The surface this binder covers is mostly helical, with a short strand and some loop at its edges. Leucines, isoleucines, a tyrosine and a tryptophan give it a greasy stretch, with lysines on one helix and glutamates on another. It belongs to a DUF2948 domain-containing protein from Alphaproteobacteria, and its partner here is a helical minibinder of 64 residues.

Target sequence: MTTEEKIRLTASKDKDLKIISYLCQDAIFSKEEILFDKEKKLFIATFSRYCWEKEENNINKKNESHFRVVSGLQIKNVNSINYKNLNTKDLFLNLLAITNKKNKIFLHFSESIEIMLNYEKMSVLIEDIDVPWPTKLKPKHDI

Starting binder: NIPQFDEVAIRLLLVGLAKGKANPVIAEYVEEAMEENPEVKEYFEEMLKKYGLEKEYEEFKASL

Backbone model:
């Protein structure tokens, strides 16, 4: 069934990125799993995300099932990145939104932590790596 | 068959409708996808009927 398939989505324009941003809402990144290869112009991060898209399977059920999955974010054509408010004691980052302004993609994390990526042509891939697992912890804020 | 991107956007919209918290940005994506691809419109309408969300969708559109 298509509802149980892994997500693999590529955004090449702003409207696509808004959907990817929603899918990554409240994702938990590990600082050590964020990599930038300047020679290949490739930004890669892996993270745990709440499966917002799978709640439709629970619309009419008494006990909603909640899932998380390990996913990867790949951004191509990146010339440089810049960190804001990131300090050495932060081990995990909570992603709130992904936005685009001109040729800059911004990863907005809690605590005003930010990663800015300068890019030439938008190519943003989100791909689920592993099988989703059940969780009791649903993110509390709406978007 | 419809593109996975459109199917995912529709799933997100359906969940929002069921909870009374539909997201206008997601709805705009789905509307544009339906304009570009009649199969997406057919799929969305089938899903609305399947989950009994036609009234919720009409109420959401009226609130915009």
């Amino acid at each position: 069934m298509t509802t149980e398939e892994k997500i693999r989505l590529t955004a090449s324009k702003d409207k696509d990125l808004k959907i990817i941003s929603y899918l990554c809402q409240d994702a938990i990144f590990s600082k050590e799993e964020i990599l930038f290869d300047k020679e290949k112009k490739l930004f890669i991060a892996t993270f745990s995300r709440y499966c917002w898209e799978k709640e439709e399977n629970n619309i009419n059920k008494k006990n909603e099932s909640h899932f998380r999955v390990v996913s990867g974010l790949q951004i191509k054509n990146v010339n440089s990145i810049n960190y804001k408010n990131l300090n050495t004691k932060d081990l995990f980052l909570n992603l709130l939104a992904i936005t685009n302004k001109k040729n800059k993609i911004f990863l907005h994390f809690s605590e005003s932590i930010e990663i800015m990526l300068n890019y030439e042509k938008m190519s943003v891939l989100i791909e689920d790596i592993d099988v989703p697992w059940p969780t009791k912890l649903k993110p509390k804020h709406d978007i | 068959n419809i593109p996975q991107f459109d199917e995912v956007a529709i799933r997100l919209l359906l969940v929002g409708l069921a909870k009374g918290k539909a997201n206008p940005v997601i709805a705009e994506y789905v509307e544009e996808a339906m304009e570009e691809n009649p199969e997406v419109k057919e799929y969305f309408e089938e899903m609305l009927k399947k989950y009994g969300l036609e009234k919720e969708y009409e109420e959401f559109k009226a609130s915009l």

Each variant makes one change to the reference, meaning the best design so far. All structures and shifts in binding described here are computed, and none has been checked by measurement.

The binder with threonine in place of Val15 is predicted to be a weaker hit than the starting design. Val15, on the first helix, rests against the target's Glu55 and Glu56, and the variant has no reliable bound position. Threonine trades a methyl for a hydroxyl, so this spot may prefer nonpolar contact with the glutamates' carbon stems.

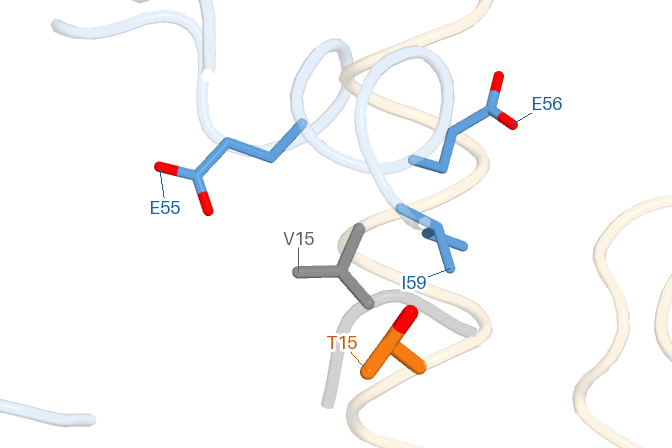
Threonine (orange) in place of Val15 (gray), overlaid on the earlier pose, with target Glu55, Glu56 and Ile59 in blue. In every panel, a dashed line is a polar contact in that particular model; the discussion ignores those that don't recur across predictions.

Introducing lysine in place of Tyr29 decreases predicted affinity. On the second helix, the tyrosine lies against the target's Lys15 and Ile19; with lysine, the docking becomes uncertain. Losing the ring and bringing a positive charge near Lys15 could both contribute.

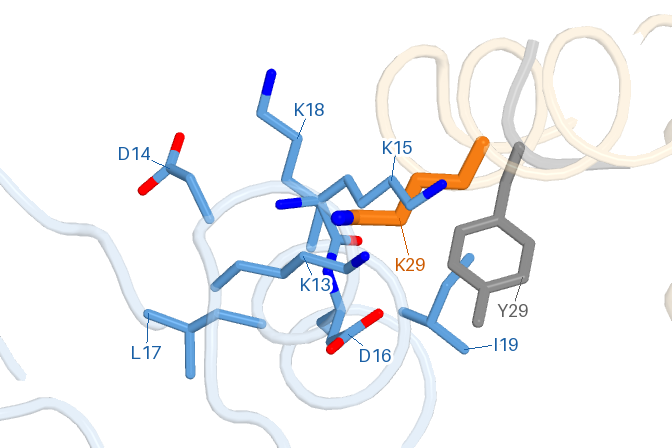
Lysine in place of Tyr29, overlaid on the earlier pose, with target Lys13 through Ile19.

With asparagine in place of Leu12, the binder is expected to bind less tightly. This first-helix leucine nestles among the target's Tyr22, Leu23, Trp52 and Glu53. A small polar amide probably suits those largely greasy neighbors poorly, and no convincing complex emerges.

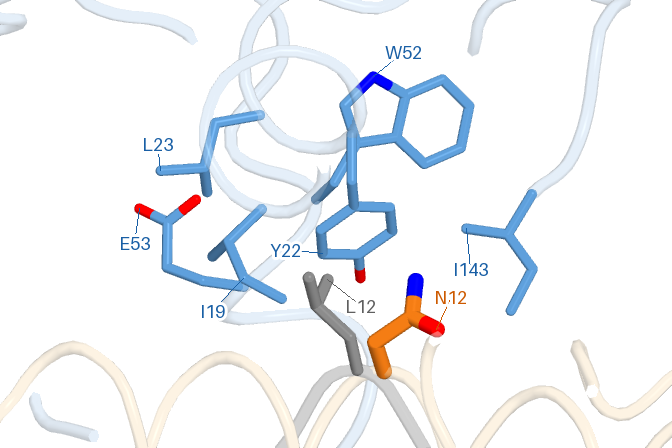
Asparagine in place of Leu12, with target Tyr22, Leu23, Trp52 and Glu53.

The variant with methionine in place of Asn23 is modelled as comparable to the reference. The loop asparagine only grazes the target's Tyr22, whereas methionine settles against both Tyr22 and Ile143. Other contacts appear, including a salt bridge from binder Arg11 to target Glu5, but binder Leu12 leaves Tyr22. With no net benefit, asparagine stays.

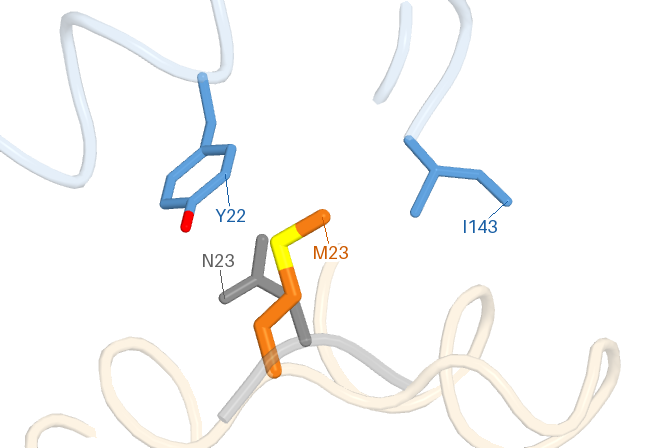
Methionine in place of Asn23, with target Tyr22 and Ile143.

Putting histidine in place of Leu53 leaves predicted affinity about the same. The leucine, on the fourth helix, just brushes the target's Ile59, and histidine makes no lasting contact. There seems to be little to lose here, and the reference stands.

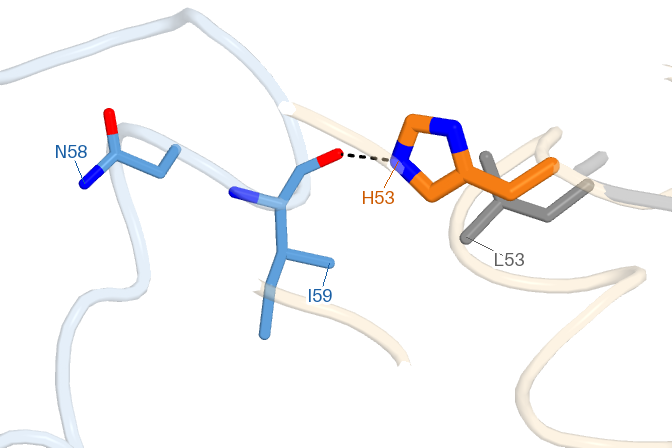
Histidine in place of Leu53, with target Asn58 and Ile59.

With tyrosine in place of Leu12, binding is expected to loosen. Leucine's fit beside the target's Tyr22, Leu23 and Trp52 gives way to an ill-defined complex. A long, flat ring with a polar tip may be hard to accommodate there.

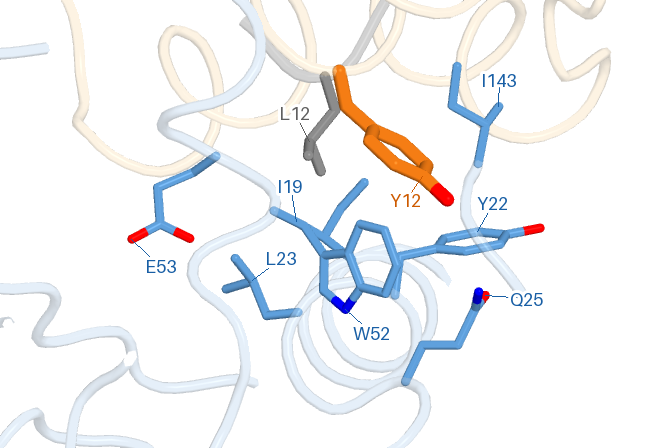
Tyrosine in place of Leu12, with target Tyr22, Leu23, Gln25 and Trp52.

The binder with tryptophan in place of Leu12 is predicted to be a far weaker hit. It cannot be placed with confidence against the patch that leucine occupies. Tryptophan offers plenty of hydrophobic surface, which suggests that size and shape matter here too.

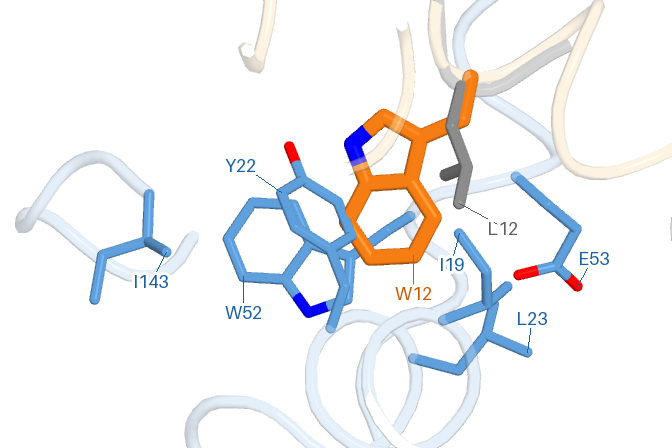
Tryptophan in place of Leu12, overlaid on the earlier pose, with target Tyr22, Leu23 and Trp52.

Introducing isoleucine in place of Leu14 increases predicted affinity, and this variant becomes the reference. Both side chains, on the first helix, only skim the target's Ile59, so their own contacts do not explain the gain. Elsewhere, binder Met47 now meets target Glu56, perhaps through a small adjustment between the binder's helices.

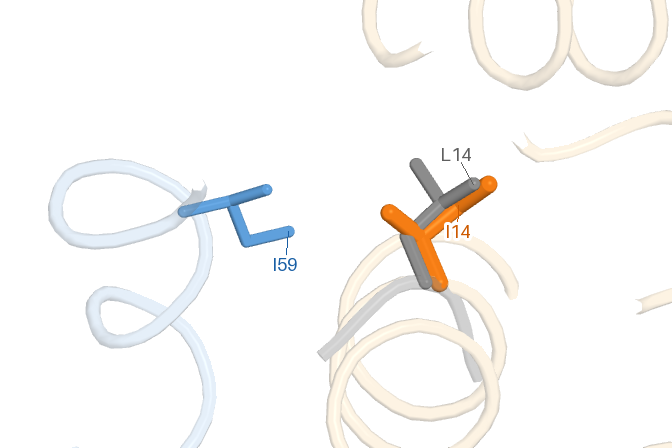
Isoleucine in place of Leu14, with target Ile59.

With phenylalanine in place of Arg11, the binder is expected to bind much less tightly. In the reference, this first-helix arginine lies against the target's Met1 and Glu53; the ring contacts Met1 and Glu56 instead. Binder Phe5 gains some packing, while binder Val8 and Ile26 lose some. The likely cost is the removal of a positive charge from an acidic neighborhood.

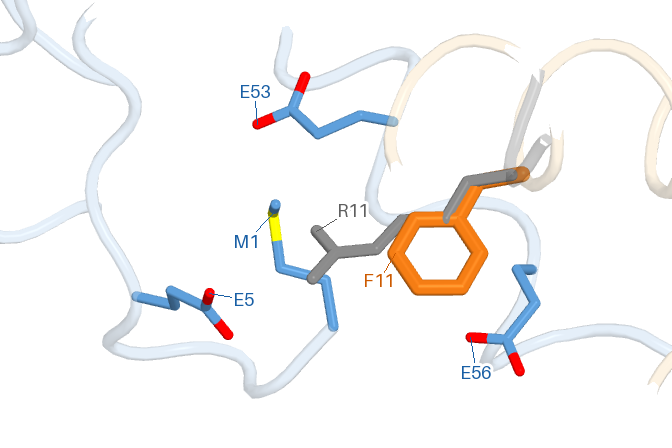
Phenylalanine in place of Arg11, with target Met1, Glu5, Glu53 and Glu56.

The variant with proline in place of Arg11 is modelled as far weaker than the reference. No dependable arrangement replaces arginine's contacts with target Met1 and Glu53. Proline also removes the charge and, lacking a backbone amide hydrogen, probably disrupts the helix.

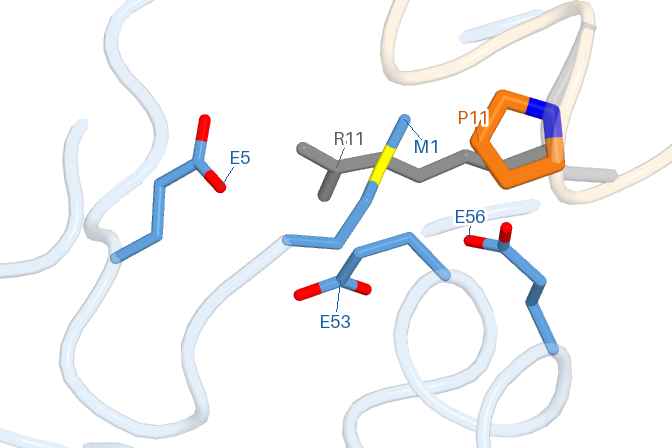
Proline in place of Arg11, overlaid on the earlier pose, with target Met1, Glu5, Glu53 and Glu56.

Putting glutamine in place of Glu32 sharply decreases predicted affinity. The glutamate, on the second helix, forms a salt bridge with the target's Lys15, and the variant lacks a clear binding position. Since glutamine is nearly the same size but neutral, charge looks like the important property.

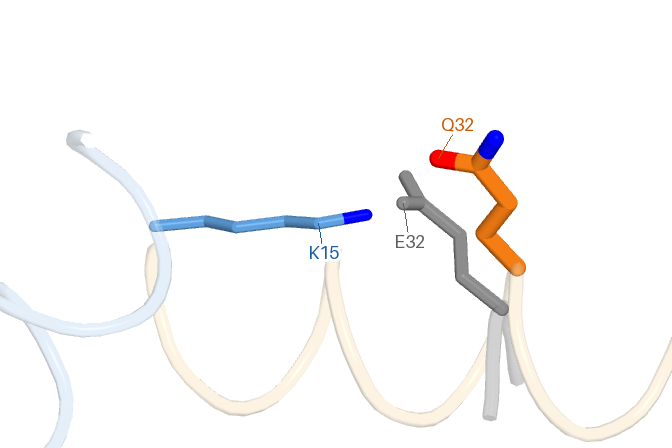
Glutamine in place of Glu32, overlaid on the earlier pose, with target Lys15.

With phenylalanine in place of Met47, the binder is expected to hold less tightly. Either residue reaches the target's Glu56 from the third helix, but binder Val8 loses target Leu9, and binder Leu12 loses target Glu53. The rigid ring may nudge the first helix where flexible methionine does not.

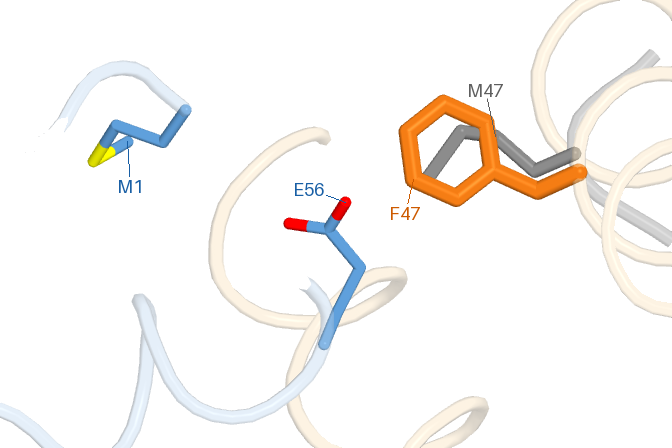
Phenylalanine in place of Met47, with target Met1 and Glu56.

The binder with histidine in place of Glu32 is predicted to be a much weaker hit. The target's Lys15 loses this acidic partner, and the complex is again uncertain. Like glutamine, histidine can hydrogen bond but supplies no negative charge, which strengthens the case for the salt bridge.

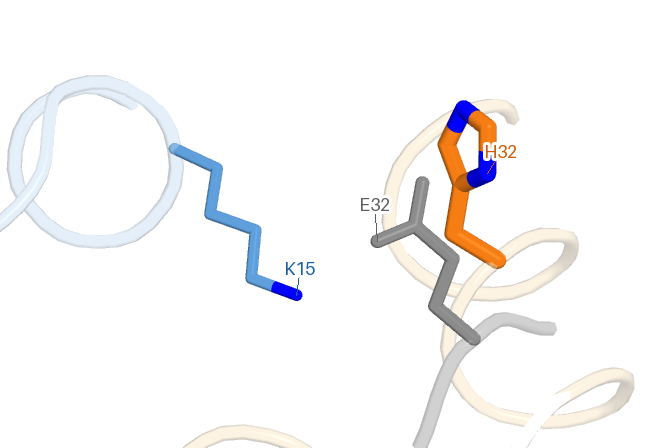
Histidine in place of Glu32, with target Lys15.

Introducing glutamate in place of Val25 greatly increases predicted affinity. The valine, on the second helix, touches the target's Lys18 and Tyr22. Glutamate keeps the packing against Lys18 and adds a salt bridge to it, plausibly using both the lysine's carbon stem and its charged tip. This change joins Ile14 in the reference.

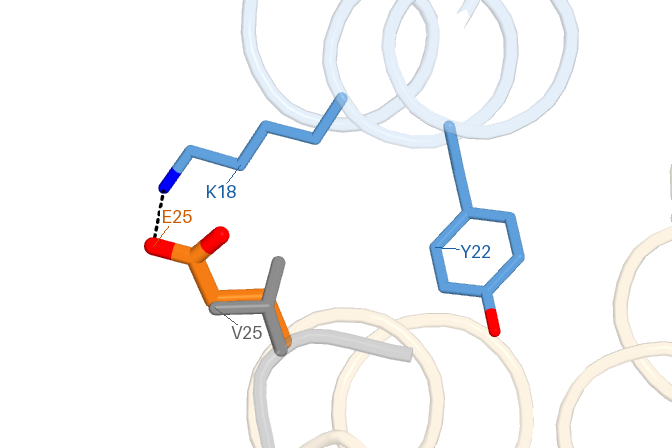
Glutamate in place of Val25, with target Lys18 and Tyr22.

With leucine in place of Phe5, the binder is expected to bind more tightly, and this change is also kept. Early in the first helix, leucine retains the ring's contacts with target Leu9, Asp16 and Ile19, giving up Thr10. Elsewhere, binder Leu12, Lys21 and Glu25 gain contact with target Ile143, Asp142 and Tyr22, respectively, while binder Val8 and Leu12 shed some earlier packing. The smaller side chain may let the binder settle differently.

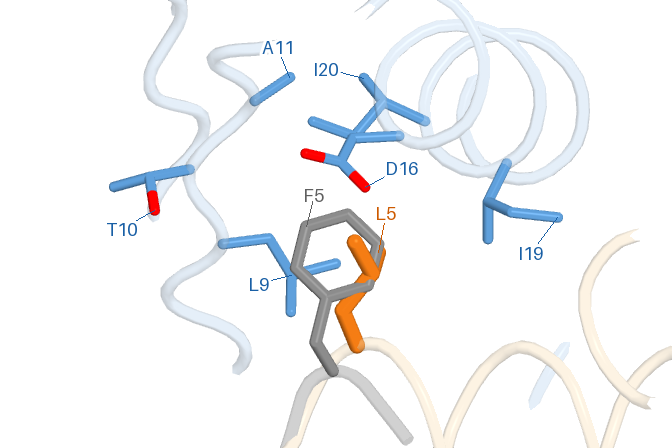
Leucine in place of Phe5, with target Leu9, Thr10, Asp16 and Ile19.

The variant with phenylalanine in place of Tyr29 is a comparable hit by prediction, so tyrosine stays. Both rings lie against the target's Lys15 and Ile19. Together with the lysine variant, this suggests that the ring matters and its hydroxyl is dispensable.

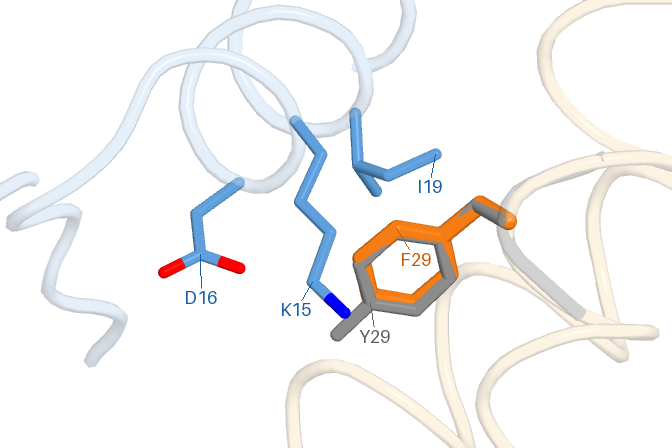
Phenylalanine in place of Tyr29, with target Lys15, Asp16 and Ile19.

Putting histidine in place of Tyr51 leaves computed affinity essentially unchanged, and the change is not kept. On the third helix, histidine reproduces tyrosine's hydrogen bond to target Glu56 and its packing with Glu56 and Ile59, although binder Glu25 loses its packing against target Tyr22. Either polar ring appears to serve.

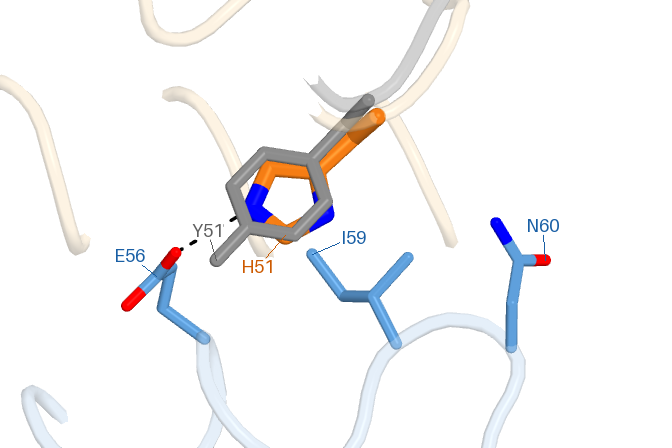
Histidine in place of Tyr51, with target Glu56, Ile59 and Asn60.

With threonine in place of Leu12, binding is expected to be much looser. In this reference, leucine contacts the target's Trp52 and Ile143, while threonine reaches only Tyr22. Binder Asn23 and Glu25 also lose their hydrogen bonds to that tyrosine, despite some new packing elsewhere. Threonine is probably too short and polar to fill the site.

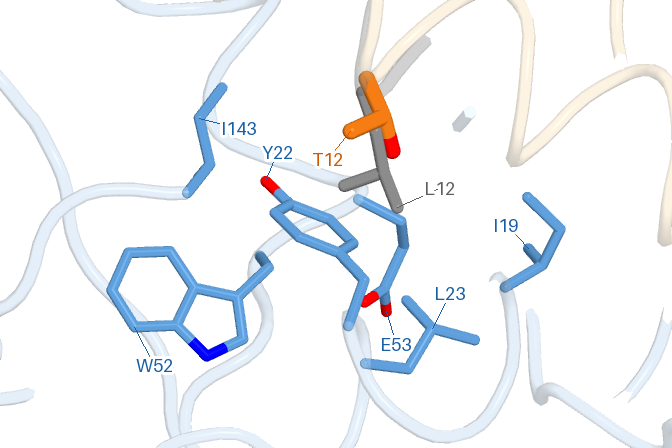
Threonine in place of Leu12, with target Tyr22, Trp52 and Ile143.

The best design overall carries leucine in place of Phe5, isoleucine in place of Leu14 and glutamate in place of Val25. It is predicted to bind far better than the starting design, with a confidently modelled interface.

Final binder: NIPQLDEVAIRLLIVGLAKGKANPEIAEYVEEAMEENPEVKEYFEEMLKKYGLEKEYEEFKASL

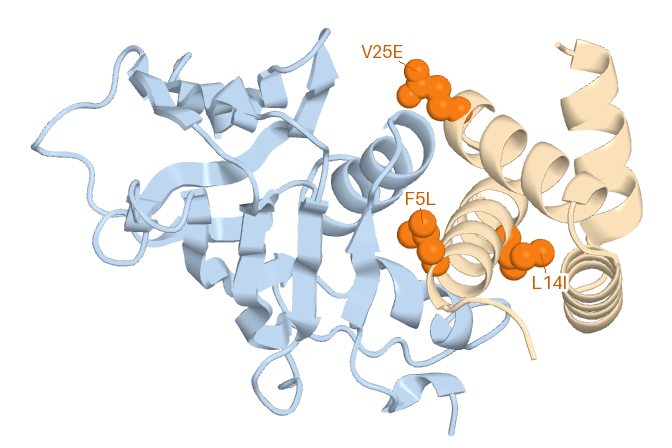
The final complex, with the target in pale blue, the binder in pale orange and the changed side chains as orange spheres.

The predictions favor a binder that meets this target's greasy stretch with medium-sized aliphatic side chains. Leucine is preferred to phenylalanine at binder position 5, valine to threonine at 15, and leucine to every replacement tried at 12. Isoleucine helps at 14, for reasons that remain unclear. Around these, the models favor an aromatic ring at 29 against target Lys15 and Ile19, flexible methionine at 47, and either tyrosine or histidine at 51 to hydrogen bond with target Glu56.

They also favor matching charges: arginine at binder position 11 among the target's glutamates, where it finally forms a salt bridge with Glu56, and glutamates at 25 and 32 along the target's lysine-bearing helix. Binder Glu32 pairs with target Lys15. In the final model, binder Glu25 hydrogen bonds to target Tyr22 and no longer bridges to Lys18, so its value may not rest on a single partner. The changes to avoid, by these predictions, are removing the charge at 11 or 32, putting proline within the first helix or lysine at 29, and placing either a small polar residue or a bulky ring at 12.